An arginine stood at one end of the site on this bacterial MPN domain-containing protein, its positive charge capping a helical face of proline, leucine and isoleucine. The binder was a 77-residue minibinder.

Target sequence: MAIIRMKYTLLDEIARYATGHLPEEACGLIAGSEDENGRLIEKVYYLTNVDHAEDHFTLDPKEQLSAIKDMRANGLKPLGNWHSHPSSPSRPSQEDIKLAFDSNASYMIISFMAENPVLNSFHIENGQVEKEDLRIYSDEYYF

Starting binder sequence: GAEEDERRRQAAIREAERLIAFGLAIAQTEHDRRVLRSYRDILSQLDGIRSYELEFLFYNLKLRYHGVREAAIAAAQ

The predicted pose of the binder on its target:
Amino acid sequence: MAIIRMKYTLLDEIARYATGHLPEEACGLIAGSEDENGRLIEKVYYLTNVDHAEDHFTLDPKEQLSAIKDMRANGLKPLGNWHSHPSSPSRPSQEDIKLAFDSNASYMIISFMAENPVLNSFHIENGQVEKEDLRIYSDEYYF
Amino acid sequence: GAEEDERRRQAAIREAERLIAFGLAIAQTEHDRRVLRSYRDILSQLDGIRSYELEFLFYNLKLRYHGVREAAIAAAQ
Repeated sequence: MAIIRMKYTLLDEIARYATGHLPEEACGLIAGSEDENGRLIEKVYYLTNVDHAEDHFTLDPKEQLSAIKDMRANGLKPLGNWHSHPSSPSRPSQEDIKLAFDSNASYMIISFMAENPVLNSFHIENGQVEKEDLRIYSDEYYF
Repeated sequence: GAEEDERRRQAAIREAERLIAFGLAIAQTEHDRRVLRSYRDILSQLDGIRSYELEFLFYNLKLRYHGVREAAIAAAQ
């Protein structure tokens, strides 16, 4: 179970990007660093959802490879993926749980079901979902 | 170490090749074929990509086709 740290400006960036794609699911990758104290999200990648669907997504394979190459060039570790739920809660579907192959990834979901967006991060392993401790911070103070 | 990572890399690439070939054989839409061809196109561009990065890269490919392929193999036995 990792503590996940992310700057507020990245949360704001994700929310604006995902809002711009409503009513479709938006998606991408998250990257950064990891140590004994948890994960630090340092960069978010915004990829095309080639499904163009409101309730599922597929990341463009060529964009994924480009993002991974960029991570390597910048010394960043791939930490997981993110996607949006335009009208459902911030939690994985049963299908997402069954099909999560990478137990080392963080799965972030931003939901627009409520008045204000809700972002959560999840660890998925052996059909079990655990909410990760996502801590949003700014240069002036942590939230 | 490095030898174990290379072994894992090659296994992941072979699995991706099998899933792509299977997907193309069963695809019902041009959309699905286009996505699968995109995966096929990048297979020659993986030099220097480590096994855990390949896990991220092929995540949706496995999500879409792994179970369907397993079921098809089981049904043929």

Nothing here was measured experimentally; all structures and binding outcomes were computational predictions. Each trial was compared with the parent sequence, meaning the best design up to that point.

## Trial 1: Q45G and E53Q

Q45G with E53Q weakened predicted affinity for the target. Binder Glu53 had formed a salt bridge with target Arg72, whereas neutral glutamine only grazed target Ile68 and Pro78. Glycine gave up packing against target Leu65, though it made a backbone hydrogen bond to Lys69. Either loss could have mattered.

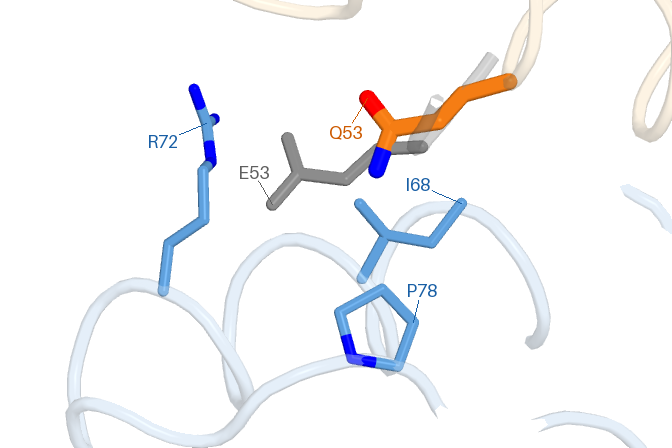
E53Q is shown with target Ile68, Arg72 and Pro78, the old side chain in gray, the new in orange and the target residues in blue. In every panel, a dashed line is a polar contact in that particular model; the discussion ignores those that don't recur across predictions.

## Trial 2: S38A and Y39R

Predicted engagement of the target waned in the S38A, Y39R variant. Both second-helix positions still touched target Pro61, but binder Asp41 lost its salt bridge to target Lys62. Arginine may have suited the proline ring less well than an aromatic side chain did.

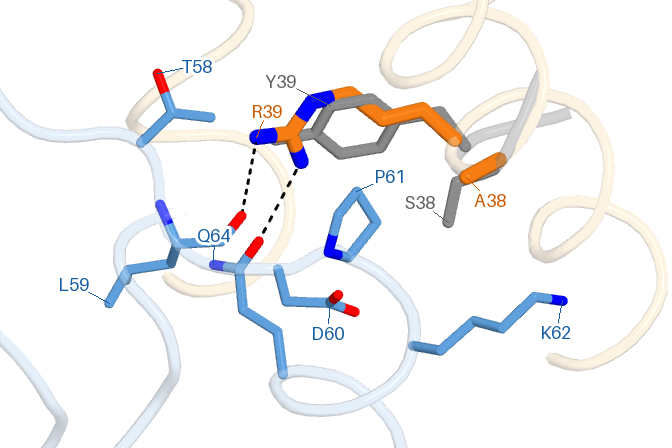
Y39R and S38A appear beside target Pro61, Lys62 and Gln64.

## Trial 3: D41S and F56D

With D41S and F56D in place, the modelled binder underperformed the parent sequence. Binder Phe56 had covered target Pro78, Leu79, Gly80 and Ala105; aspartate left that patch and sat near the like charge of target Asp102. Serine also forfeited the salt bridge to target Lys62, so both mutations plausibly contributed.

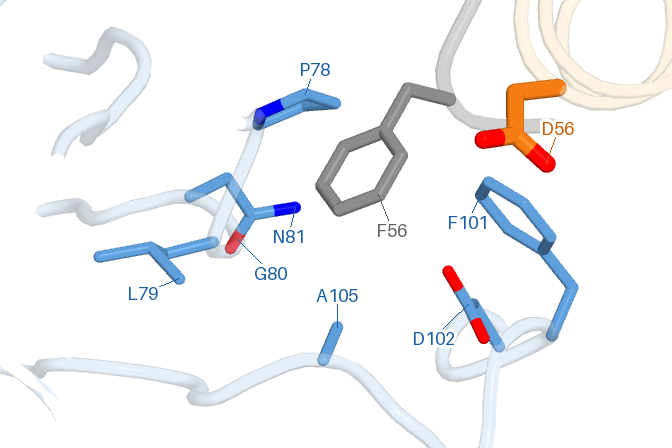
F56D is drawn with target Pro78, Gly80, Phe101 and Asp102.

## Trial 4: H66Q

Swapping in H66Q gave a design predicted to bind much like the parent sequence, which was retained. Neither side chain at this third-helix position contacted the target steadily, probably explaining the tolerance.

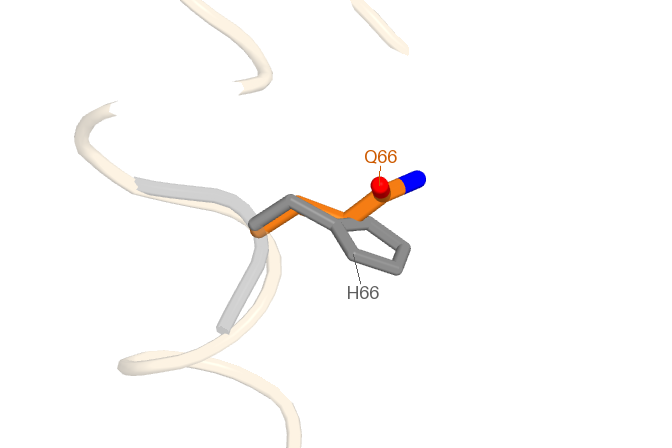
H66Q is shown with the old binder overlaid on the new pose and no target residue near enough to draw.

## Trial 5: Y59S

Relative to the parent sequence, Y59S greatly raised predicted affinity. Binder Tyr59, in the third helix, had rested against target Ala100, while serine only brushed Phe101 and Asp102. Elsewhere, binder Tyr39 gained a hydrogen bond to target Gln64, and binder Val35 and Phe56 reached target Thr58 and Leu29, respectively. Removing the bulky ring may have let both helices settle better. Y59S was carried forward.

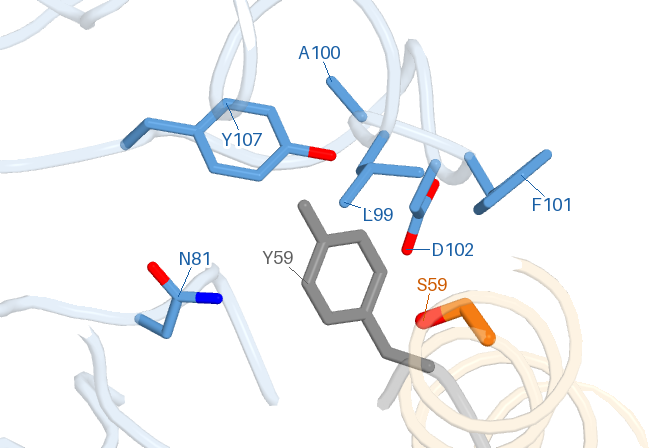
Y59S appears beside target Ala100, Phe101 and Asp102.

## Trial 6: R64F

R64F improved predicted affinity and was kept. Binder Arg64, in the third helix, had both packed against and hydrogen-bonded to target Thr58; phenylalanine preserved only the packing. A nonpolar ring may have covered the threonine's methyl group without the cost of partly burying a charge.

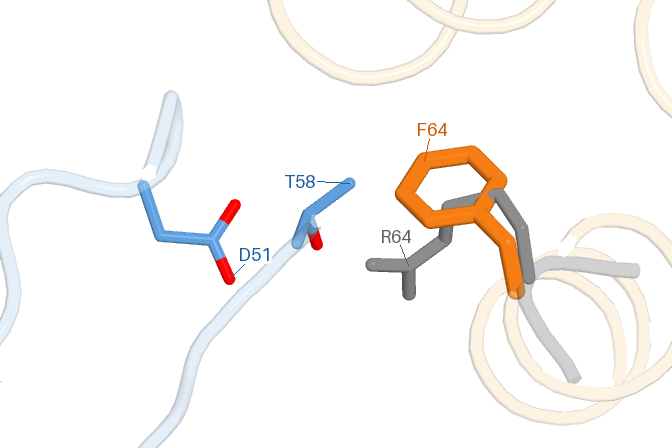
R64F is shown with target Asp51 and Thr58.

## Trial 7: E53D and L57Y

Modelled engagement by the E53D, L57Y variant fell sharply. Aspartate kept the charge of binder Glu53 but lost the salt bridge to target Arg72, presumably for lack of reach. Binder Leu57 had lain against target Leu65 and Ile68; the larger tyrosine left Ile68 and hydrogen-bonded to the target's Pro61 backbone, evidently without making up the losses.

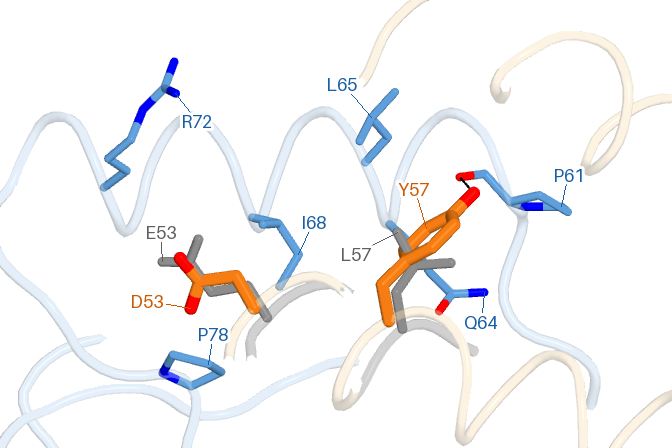
L57Y and E53D are drawn with target Pro61, Leu65, Ile68 and Arg72.

## Trial 8: Y39V and K62Y

Carrying Y39V and K62Y, the binder was predicted to perform far below the parent sequence. Valine still touched target Pro61 but had no hydroxyl to offer target Gln64. At binder position 62, tyrosine only skimmed target Phe101, where lysine had packed. A new hydrogen bond from binder Asn60 to target Asn81 apparently could not compensate.

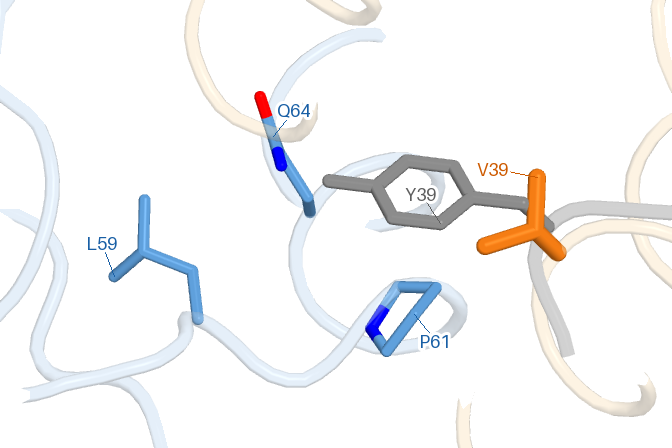
Y39V appears with target Leu59, Pro61 and Gln64.

## Trial 9: Q45H and N60S

Introducing Q45H and N60S left expected binding about level with the parent sequence, and neither was kept. Histidine preserved the backbone hydrogen bond to target Lys69, and serine the hydrogen bond to target Gln64. The packing they gave up, against target Leu65 and Gln64, seemed dispensable.

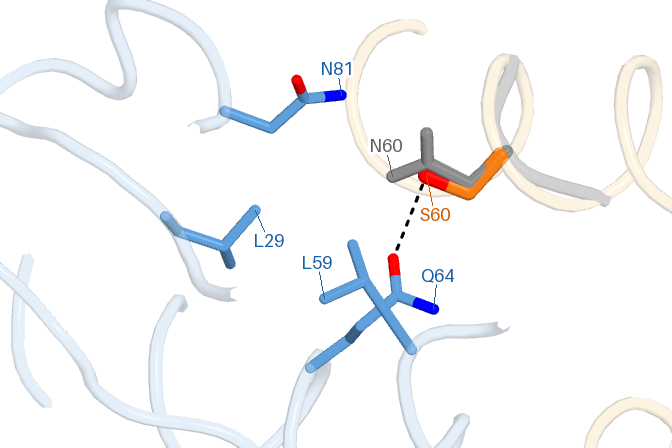
N60S is shown among target Leu29, Leu59, Gln64 and Asn81.

## Trial 10: S38D

S38D neither appreciably raised nor lowered computed affinity, so the parent sequence stood. Aspartate kept serine's contact with target Pro61 and added a salt bridge to target Lys62, but also approached target Asp60. Attraction and repulsion may have cancelled.

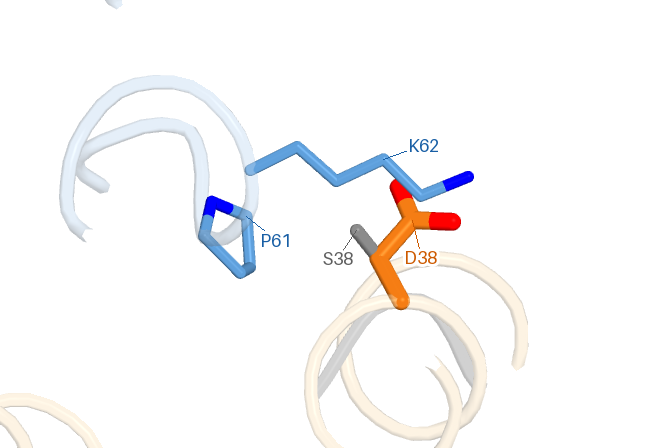
S38D is drawn beside target Pro61 and Lys62.

## Trial 11: Y39R

Y39R alone greatly weakened predicted affinity. Binder Tyr39 had lain against target Pro61 while hydrogen-bonding to Gln64. The arginine variant could not be placed reliably, so its contacts offered no explanation, although the result fitted a preference for tyrosine's ring and hydroxyl.

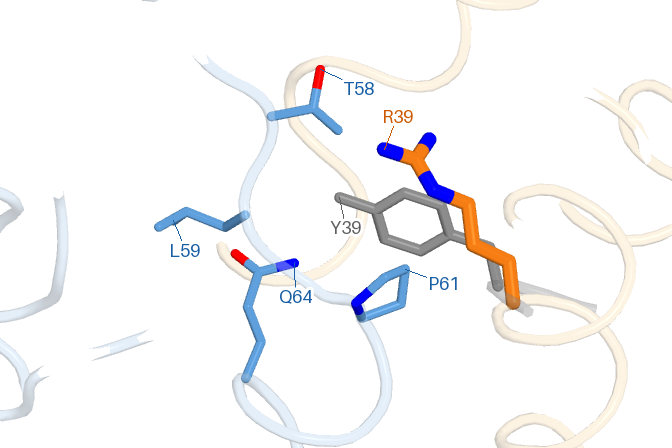
Y39R appears with target Thr58, Leu59, Pro61 and Gln64.

## Trial 12: I49V and F56R

Computed engagement by the I49V, F56R variant declined. Arginine traded the ring's contacts with target Leu29, Pro78 and Gly80 for a salt bridge to Asp102. In the binder's loop, the shorter valine loosened contact with target Ile68. The new charge pair apparently did not repay the lost nonpolar packing.

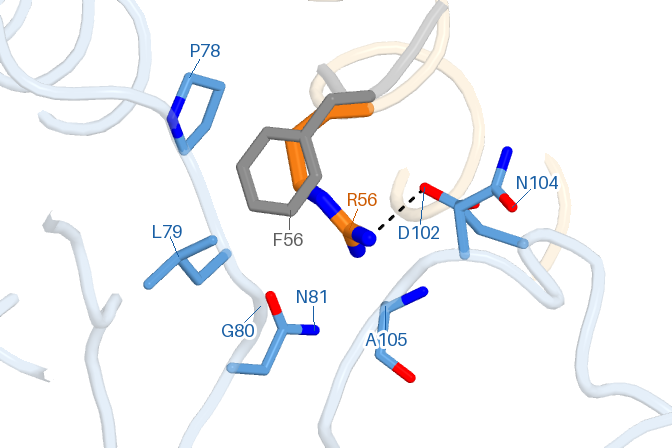
F56R is shown with target Pro78, Gly80, Asp102 and Ala105.

## Trial 13: E53W and K62M

With E53W and K62M in place, the modelled binder fell far short of the parent sequence. Tryptophan spread across target Ile68, Met71, Arg72 and Pro78 but could not replace glutamate's salt bridge. Methionine kept lysine's contact with target Phe101, making E53W the likelier cause, though binder Glu70 also lost its salt bridge to target Lys98.

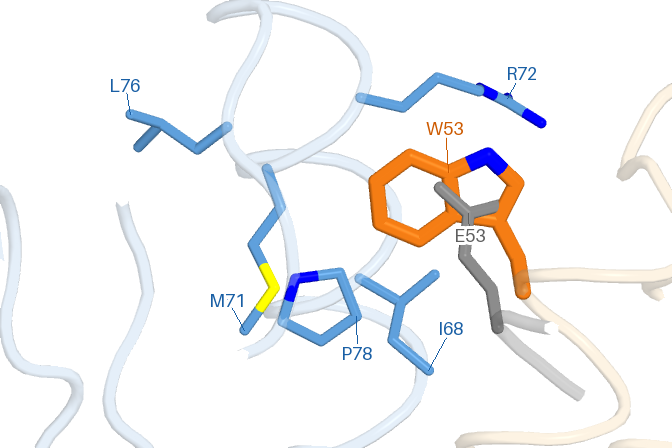
E53W is drawn with target Ile68, Met71, Arg72 and Pro78.

## Trial 14: V35M and I49M

Swapping in V35M and I49M produced a weaker predicted binder. Binder Met35 contacted target Val50 and Pro61 instead of Thr58, while binder Met49 kept target Ile68 and added Leu65. The longer side chains may have shifted the fit, since binder His31 and Glu70 lost their polar links to target Asp51 and Lys98.

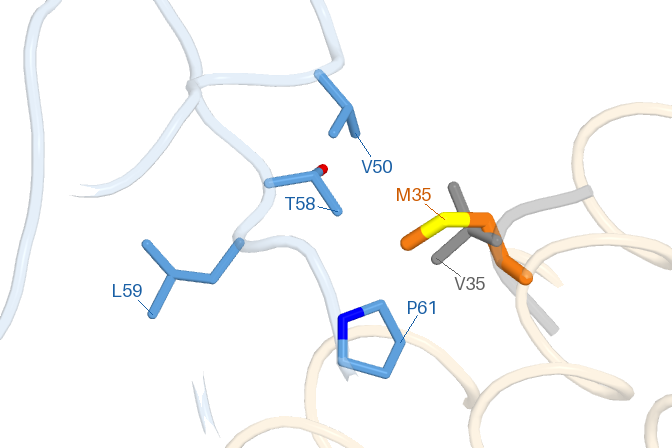
V35M appears beside target Val50, Thr58 and Pro61.

## Trial 15: I49L and L63G

Relative to the parent sequence, I49L with L63G raised predicted affinity, and both were carried forward. Leucine in the binder's loop kept target Ile68 and added Lys69, while glycine largely withdrew from target Leu99 and Phe101. Binder Tyr52 gained a hydrogen bond to target Arg72, and binder Ser59 settled against target Asp102. A better loop fit, less crowding along the third helix, or both could have been responsible.

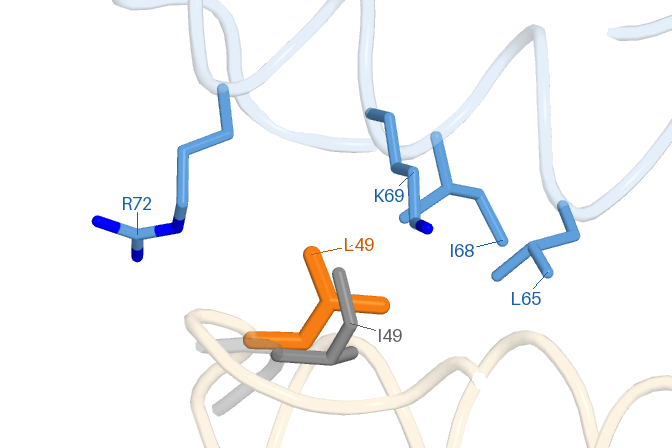
I49L is shown with target Leu65, Ile68, Lys69 and Arg72.

## Trial 16: Q45K

Q45K left predicted affinity essentially as it was and was not adopted. Lysine lost glutamine's packing against target Leu65 but kept the backbone hydrogen bond to target Lys69, as histidine had.

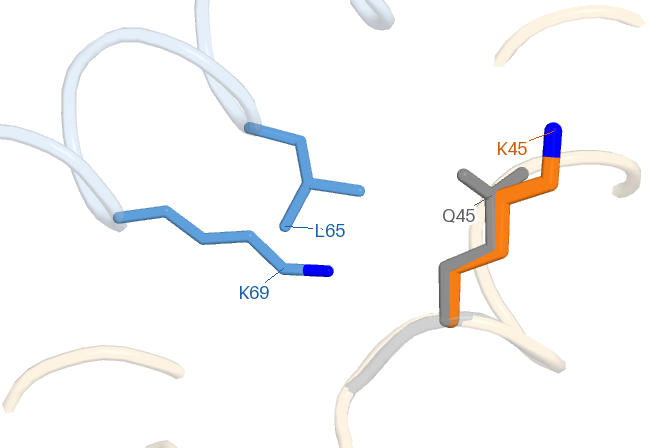
Q45K is drawn beside target Leu65 and Lys69.

## The best design and what the target favored

The best design carried I49L, Y59S, L63G and R64F. It was predicted to bind far better than the start, with a confidently modelled interface.

Final binder sequence: GAEEDERRRQAAIREAERLIAFGLAIAQTEHDRRVLRSYRDILSQLDGLRSYELEFLFSNLKGFYHGVREAAIAAAQ

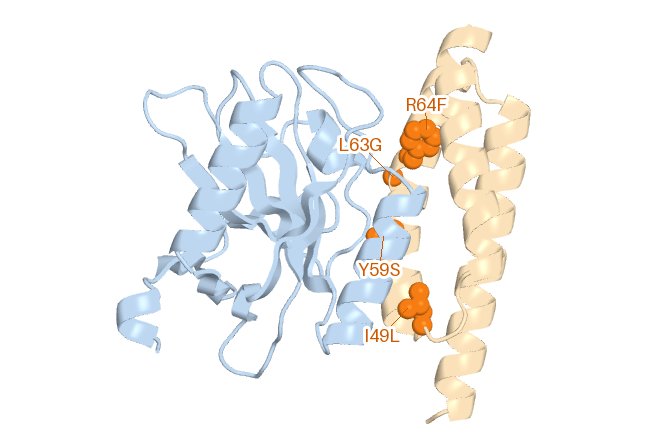
The final complex is shown with the target in pale blue, the binder in pale orange and side chains differing from the start as orange spheres.

The predictions favored a nonpolar core bordered by well-placed polar groups. The clearest requirement was binder Tyr39, with its ring against target Pro61 and a hydrogen bond to Gln64. They also favored binder Glu53, long and acidic enough to pair with target Arg72; binder Phe56 over target Leu29, Pro78 and Gly80; binder leucines at 49 and 57 against target Ile68; and a compact valine at 35. Those preferences rested on paired mutations and were less certain.

Single mutations supported a small residue at binder position 59 and phenylalanine at 64, facing target Thr58. Glycine at 63 was favored in company with Leu49, while binder positions 38, 45 and 60 tolerated polar replacements. The predictions argued against tyrosine at 59, arginine or valine at 39, either charge at 56, and shortening or neutralizing Glu53.